# Designing an antibody Fv against phage protein GP46

The target is phage protein GP46 from Methyloversatilis: MQPRIDPATGQYDGTRIGHLGNAVWLRIMTPLGSWWARPDVGSRLHELQRQKSLPRVASLAEQYARQALADLVSSGRAQSVAATATLNAGRLDLNVTVIDGTGRAWSYPFTQVLH

The starting Fv, numbered sequentially along each chain: VH: DVQLQESGPSLVKPSQTLSLTCSVTGDIDDRSLLSWIRKFPGNRLEYMGYVASERILYYNPSLKSRISITRDTSKNQYYLDLNSVTTEDTATYYCANGAFVYWGQGTLVTVSA VL: DIVLTQSPATLSVTPGNSVSLSCRASQSVSNALHWYQQKSHESPRLLIKFTNRLESGIPSRFSGSGSGTDFTLSINSVETEDFGMYFCQQSLQQPMTFGGGTKLEIK

Predicted complex (target, then binder):
């Protein structure tokens, strides 16, 4: 099996899965506006803590995740991103799927995004 | 280089299941995804969905629960099952890689009684 | 679903002239808009990805521009091999969607 190189970073991915993995994590887990140097980076997921009983909370989480990741697509670092939220017994889990520029799929799970 | 080829029946009766195979030659791995796209009479294209693994798949909601896309990595084959077909499912069916650089030649499937 | 509306539906051109094809999205797709060519009895062929990135092996007479909701495919000095259908496609949001196509035909 040949080593894979992340085309967005040019880095060898045999020991580091994706510069995009770190970028996804940062965008999902950082509250939007909370990072002084980059107030444009982050998500609105923290706003859903007070709304977690609403029937549409999963769809809002998916929307907020897509919004947080949109610059990965616009910068050309990813071909597309998708987010799927699952509500199980008051726990919201989020799965982010990234299709990179070579057409390969990467999955990033986030458990208990909302308690 | 990657080569893709669709195969399966060209005629399917209404209410039956349309089953197609996409055979892939070339290097693929667990992260390679394959998409199914169909082109209706009148040149309208519809993205049907993709599969890369059991946990990395997507189905267009327009196909509701009728669609299943699976893979057999040992055979480098991908499968499309579309249940309960009607004449509105008559189309040319394509498989394509995740970057849409490599496409199969397409296979026309007619749904008729 | 994000609707992509292509115009005109048919465009007649004399070889050697230049043309522009329009694709408009019902909501912003950022730069995640791609262009395909499909000739009779052939599979779609990727021409341009991410608005303006020419795919390897595609002649430089093809170019793309736009952003957000309004996108253009330009063909400088159309050649006889360029006649066929042209589709735009967005990849920002699932389901990925295609435009209705523009037929480029000889005048």
């Amino acid at each position: 099996m040949q080593p894979r190189i992340d085309p967005a970073t040019g880095q060898y991915d045999g020991t580091r899965i994706g510069h995009l993995g770190n970028a996804v994590w940062l965008r999902i887990m950082t509250p939007l506006g909370s990072w002084w140097a980059r107030p444009d980076v982050g998500s609105r997921l923290h706003e859903l803590q007070r709304q977690k009983s609403l029937p549409r909370v999963a769809s809002l989480a998916e929307q907020y995740a897509r919004q947080a990741l949109a610059d990965l697509v616009s910068s050309g670092r990813a071909q597309s991103v998708a987010a799927t939220a699952t509500l199980n017994a008051g726990r919201l889990d989020l799965n982010v799927t990234v299709i990179d520029g070579t057409g390969r799929a990467w999955s990033y799970p986030f458990t208990q995004v909302l308690h | 280089d990657v080569q893709l080829q669709e195969s399966g029946p060209s005629l399917v009766k209404p209410s039956q299941t349309l089953s197609l195979t996409c055979s892939v030659t070339g290097d693929i791995d667990d992260r390679s995804l394959l998409s199914w796209i169909r082109k209706f009479p009148g040149n309208r294209l519809e993205y049907m969905g993709y599969v890369a693994s059991e946990r990395i798949l997507y189905y267009n909601p327009s196909l509701k629960s009728r669609i299943s896309i699976t893979r057999d990595t040992s055979k480098n084959q991908y499968y499309l099952d579309l249940n309960s077909v009607t004449t509105e499912d008559t189309a040319t069916y394509y498989c394509a890689n995740g970057a849409f650089v490599y496409w199969g030649q397409g296979t026309l499937v007619t749904v008729s009684a | 679903d994000i609707v992509l509306t292509q115009s005109p539906a048919t465009l007649s051109v004399t070889p050697g002239n230049s043309v522009s094809l329009s694709c408009r999205a019902s909501q912003s797709v950022s730069n995640a808009l791609h262009w395909y060519q499909q000739k009779s009895h052939e599979s779609p062929r990727l021409l341009i990805k991410f608005t303006n990135r020419l795919e390897s092996g595609i002649p430089s007479r093809f170019s793309g521009s736009g952003s957000g909701t309004d996108f253009t495919l330009s063909i400088n000095s159309v050649e006889t091999e360029d006649f066929g259908m042209y589709f735009c496609q967005q990849s920002l949001q699932q389901p990925m969607t295609f435009g209705g196509g523009t037929k480029l035909e000889i005048k």

All structures and binding effects described here are predicted by computation, not measured in a laboratory.

## Step 1: VL S30R

The CDR-L1 mutation VL S30R ranks worse than the starting design, which remains the reference. The serine only grazes S74 on the target helix. With a long, charged arginine in its place, the complex cannot be modelled reliably, so the cause is unclear.

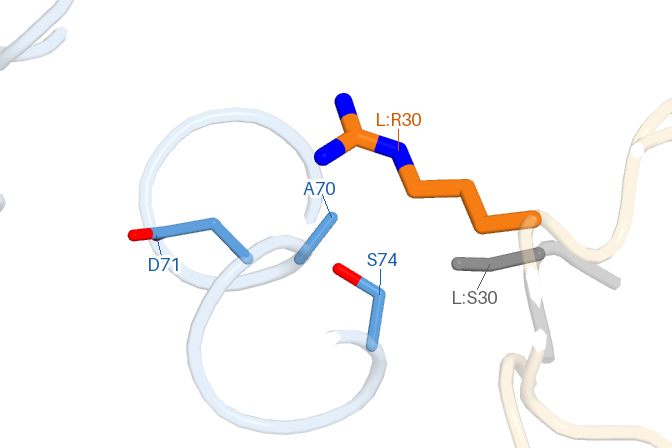
VL S30R beside target A70, D71 and S74, with the old side chain gray, the new one orange and the target's residues blue. These views use one predicted model apiece and draw its polar contacts as dashes; some don't hold up in repeat predictions, and the text doesn't count them.

## Step 2: VH R31I, VH I56Y and VL F50Y

Together, VH R31I, VH I56Y and VL F50Y are predicted to be deleterious and are dropped. In the reference, VH R31 lies against target R104 and W106 and shares a backbone hydrogen bond with target A105. VH I56 rests on target A105 and S107, while VL F50 skims target V73, A78 and Q79. The variant's placement is uncertain, and no single mutation can be blamed.

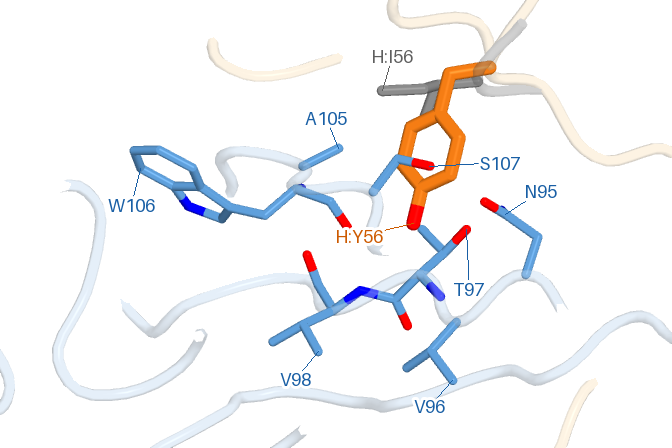
VH I56Y laid onto the reference pose, near target T97, A105, W106 and S107.

## Step 3: VH S32D, VH G98L and VL S30M

The combination of VH S32D, VH G98L and VL S30M ranks worse, leaving the reference unchanged. The two serines lightly touch target R104 and S74, respectively, and the backbone of VH G98 in CDR-H3 hydrogen-bonds to target Q79. Leucine might crowd that close approach, but no dependable model emerges to show it.

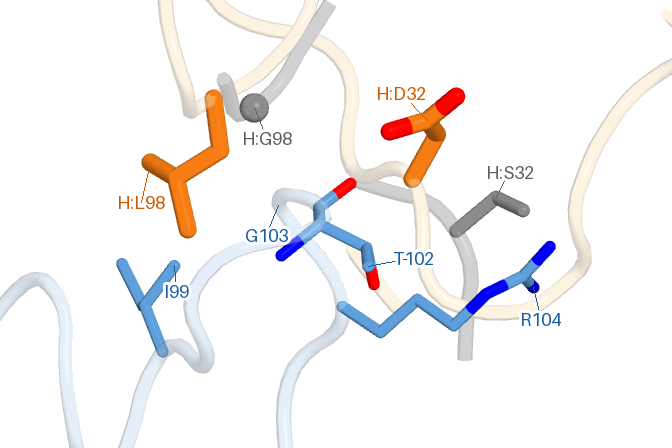
VH G98L and S32D laid onto the reference pose, with target I99, T102, G103 and R104.

## Step 4: VL L92M

In CDR-L3, VL L92M is predicted to be neutral and is not kept. Leucine and methionine both sit against V73 on the target helix, so one hydrophobic side chain appears to stand in for the other.

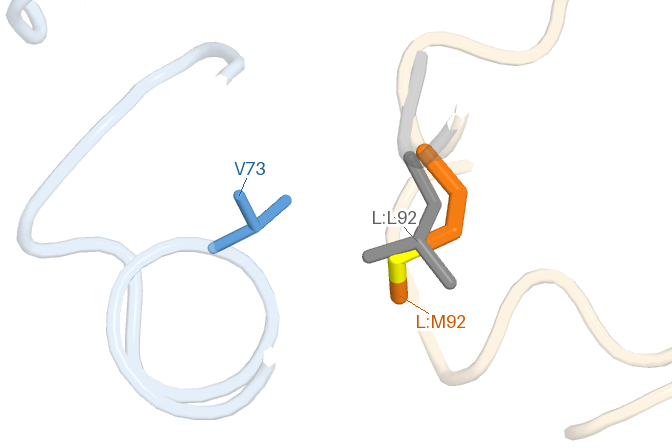
VL L92M next to target V73.

## Step 5: VL S30R, N31G and L92M

Combining VL S30R, N31G and L92M gives a design that ranks better and becomes the reference. VL R30 presses against target S74, and VL M92 reaches target A70 as well as V73. Glycine at VL 31 gives up the asparagine's packing and hydrogen bond with target S74.

Alone, S30R was unfavorable and L92M neutral. Removing the asparagine side chain may let the loop settle and accommodate the longer residues, but N31G is not tested separately, so the credit belongs to the combination.

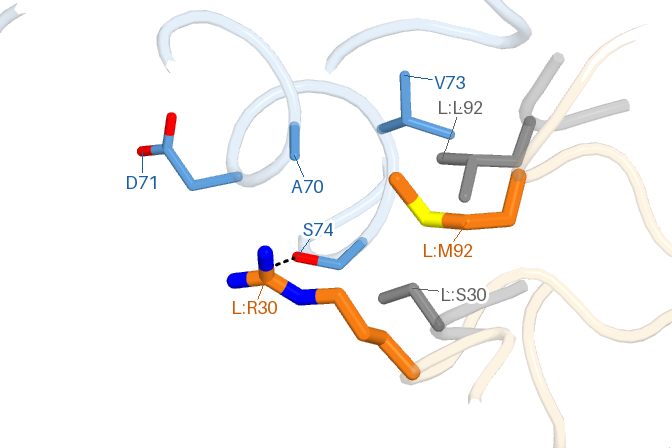
VL L92M and S30R beside target A70, D71, V73 and S74.

## Step 6: VH D30E, VH L57I and VL Q94M

The set VH D30E, VH L57I and VL Q94M is predicted to be beneficial, and all three are carried forward. Neither VH position contacts the target consistently, before or after. VL 94 in CDR-L3 trades a faint contact with target S80 for one with V81. Methionine may suit that nonpolar neighbor, but such small shifts do not explain the gain.

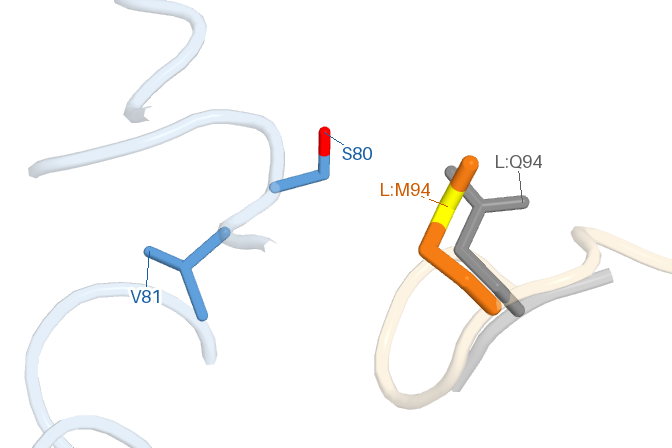
VL Q94M near target S80 and V81.

## Step 7: VH I56L, VH G98P and VL F50M

With VH I56L, VH G98P and VL F50M, the design ranks far worse and is set aside. The mutations alter the side chain covering target A105 and S107, the backbone bonded to target Q79, and the ring now resting on target G76. Proline lacks an amide hydrogen and restricts the backbone, so it could disturb CDR-H3. Without a reliable pose, this remains a guess.

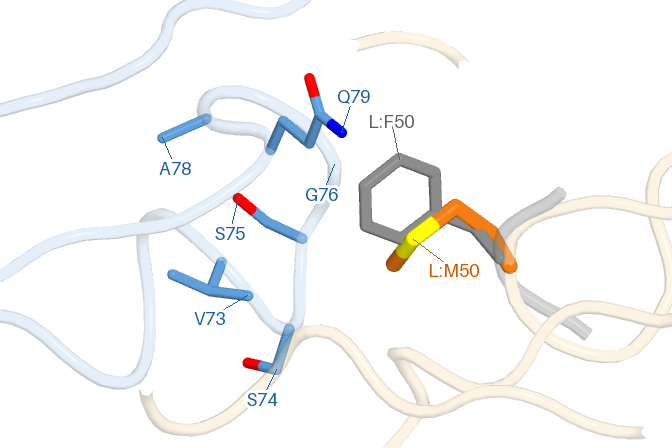
VL F50M with target V73, S74, S75, G76, A78 and Q79.

## Step 8: VH F100H

The CDR-H3 mutation VH F100H ranks about level with the reference, which stays. Both rings merely brush target Q79, and the more polar histidine finds no new partner.

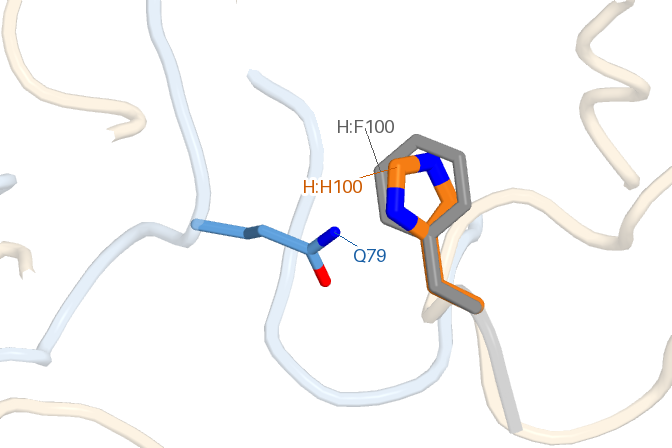
VH F100H near target Q79.

## Step 9: VH S32L, VH L33F and VL S91N

Introducing VH S32L, VH L33F and VL S91N is predicted to be strongly deleterious, and none is retained. In the reference, VH S32 grazes target G103, while VH L33 bonds to it backbone to backbone and sits against target I99. VL S91 hydrogen-bonds to the backbone of target Q79. All three replacements are larger and may crowd these sites, although the variant's binding mode is unresolved.

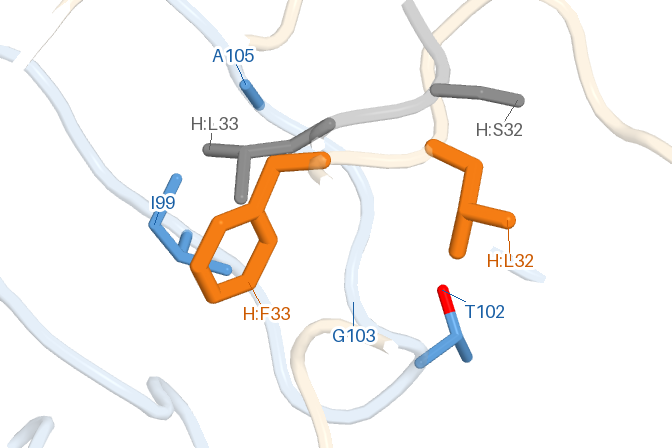
VH L33F and S32L beside target I99, T102, G103 and A105.

## Step 10: VL R30T, A32N and M92D

The triple mutation VL R30T, A32N and M92D ranks far worse, so the reference stands. The original residues face the target helix: VL R30 meets S74, VL A32 skims V73, and VL M92 covers A70 and V73. The variant cannot be placed with confidence. Putting a charged aspartate and a polar asparagine against a nonpolar patch is a plausible cost, since both shed water reluctantly.

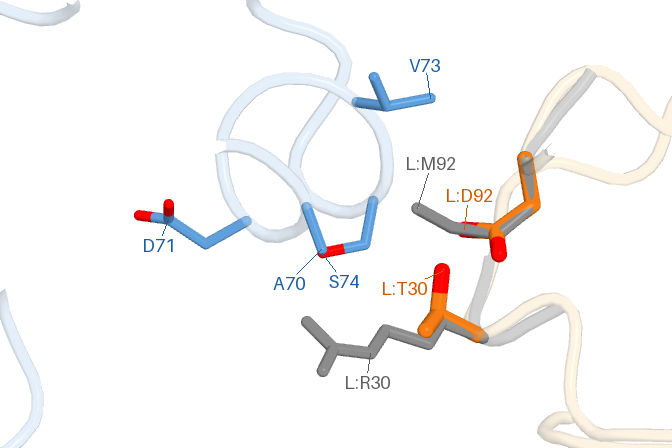
VL M92D and R30T laid onto the reference pose, with target A70, D71, V73 and S74.

## Step 11: VH D29R, VH I56V and VL F50L

A design carrying VH D29R, VH I56V and VL F50L ranks far worse and is discarded. VH D29 forms a salt bridge with target R104, an attraction that arginine could turn into repulsion. The other mutations shrink the side chains on target A105 and S107 and on target G76. No trustworthy model is available to separate these effects.

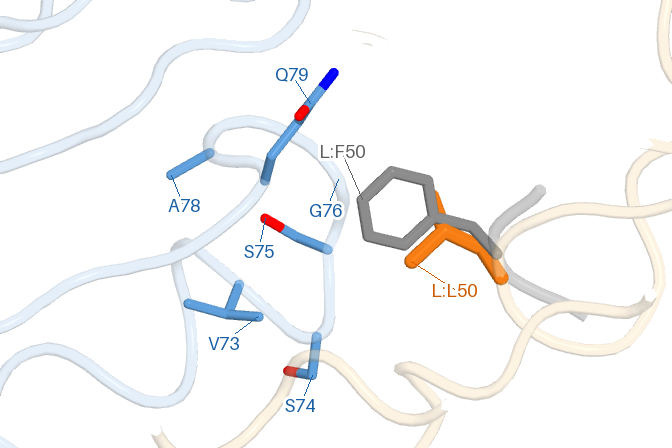
VL F50L with target V73, S74, S75, G76, A78 and Q79.

## Step 12: VL F50Y

On its own, VL F50Y in CDR-L2 is predicted to be deleterious, and phenylalanine stays. Either ring lies against G76 in a target loop, so the contacts do not account for the difference. The added hydroxyl may be awkward to fit there without a hydrogen-bond partner.

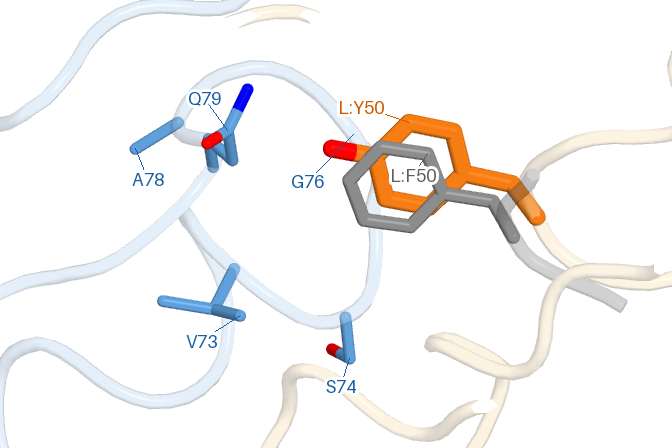
VL F50Y beside target V73, S74, G76, A78 and Q79.

## Step 13: VL M96L

The CDR-L3 mutation VL M96L ranks better and joins the reference. Methionine brushes target Q79 and S80, whereas leucine makes no persistent target contact. The benefit may therefore be indirect, perhaps from a better fit within the Fv.

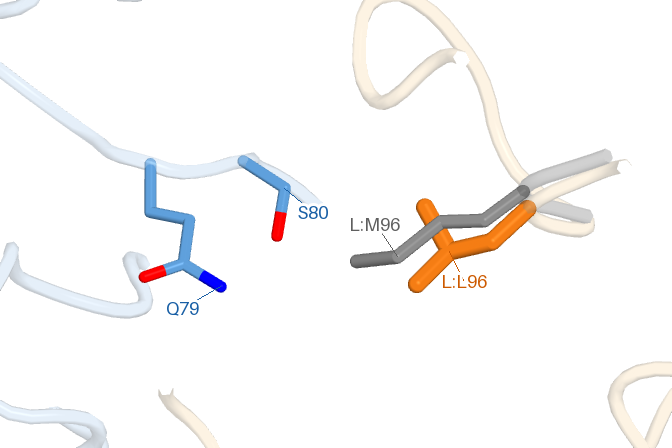
VL M96L near target Q79 and S80.

## Step 14: VH F100L

VH F100L is predicted to be beneficial and gives a new reference. Leucine loses the ring's faint contact with target Q79, but neighboring VH A99 now rests against that residue. In CDR-H1, VH D27 gains a salt bridge with target R104, VH D29 adds packing against it, and VH R31 no longer holds its positive charge close to it.

Since histidine here was neutral, a smaller, non-aromatic side chain may be what lets the VH loops seat differently.

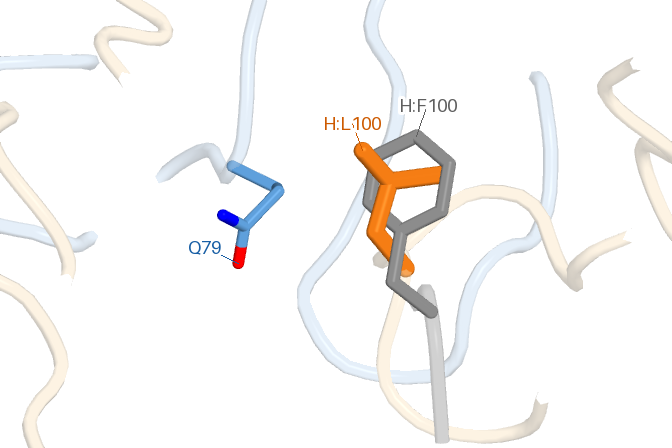
VH F100L near target Q79.

## Step 15: VL E55Q

The predicted effect of VL E55Q in CDR-L2 is neutral, and glutamate is retained. Neither residue engages the target consistently, which probably explains why removing the charge matters little.

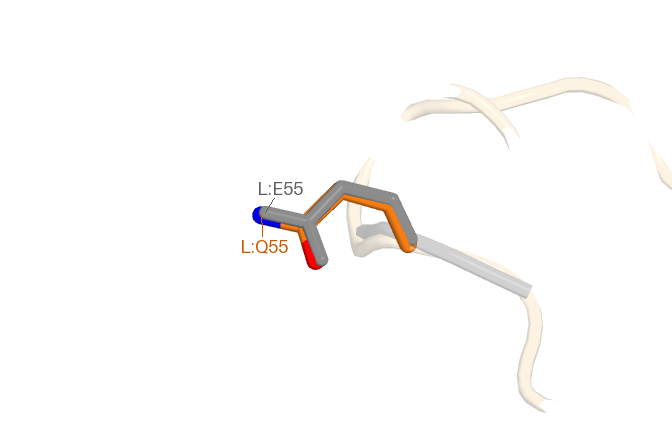
VL E55Q, with no target residue close enough to be drawn.

## Step 16: VH D27V

VH D27V ranks about the same as the reference and is not adopted. Valine removes the salt bridge from this position to target R104. VH D29 also loses its packing on that arginine, the charge of VH R31 moves near it again, and VH L33 loses its backbone bond to target G103. The contacts do not explain why these losses cost so little, but the result suggests that this salt bridge is dispensable.

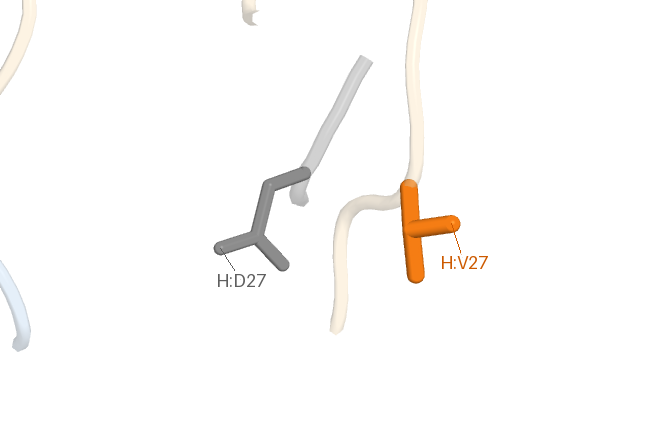
VH D27V, with the old binder laid onto the new pose and no target residue close enough to be drawn.

## The final design

The best design is the reference from step 14, which ranks far better than the start and has a confidently predicted interface. It carries VH D30E, L57I and F100L, together with VL S30R, N31G, L92M, Q94M and M96L.

Its sequences are: VH: DVQLQESGPSLVKPSQTLSLTCSVTGDIDERSLLSWIRKFPGNRLEYMGYVASERIIYYNPSLKSRISITRDTSKNQYYLDLNSVTTEDTATYYCANGALVYWGQGTLVTVSA VL: DIVLTQSPATLSVTPGNSVSLSCRASQSVRGALHWYQQKSHESPRLLIKFTNRLESGIPSRFSGSGSGTDFTLSINSVETEDFGMYFCQQSMQMPLTFGGGTKLEIK

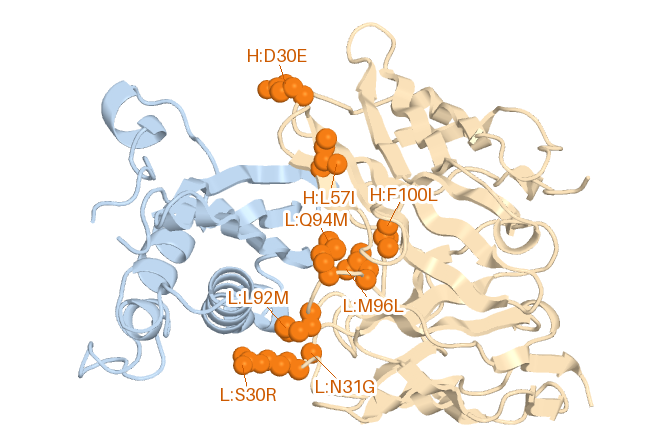
The final complex, with the target pale blue, the binder pale orange and the side chains that differ from the start as orange spheres.

## What GP46 wants from a binder

Along the target helix, the predictions favor nonpolar cover for A70 and V73, supplied by VL M92. VL R30 lies over target A70 and S74, but is favored only in combination with VL G31 and M92. Nearby, phenylalanine at VL 50 covers target G76 and Q79 and is preferred to tyrosine. Small residues also meet target Q79: VL S91 bonds to its backbone and VH A99 rests against it.

On the target strands, the models place hydrophobic VH L33 and Y50 on I99, and VH I56 on A105 and S107. VH R31 lies along target R104 and W106, and backbone hydrogen bonds join CDR-H1 to target G103 and A105. Target R104 pairs with acidic VH D29 and D27, though D27 appears replaceable. Just outside the contact surface, leucine is favored at VH 100 and VL 96.

The predictions argue against charge reversal at VH 29, polar residues facing target V73, added bulk at VH 32, VH 33 and VL 91, and replacing VH G98 or I56. These cautions are tentative, because each comes from mutations tested only in groups.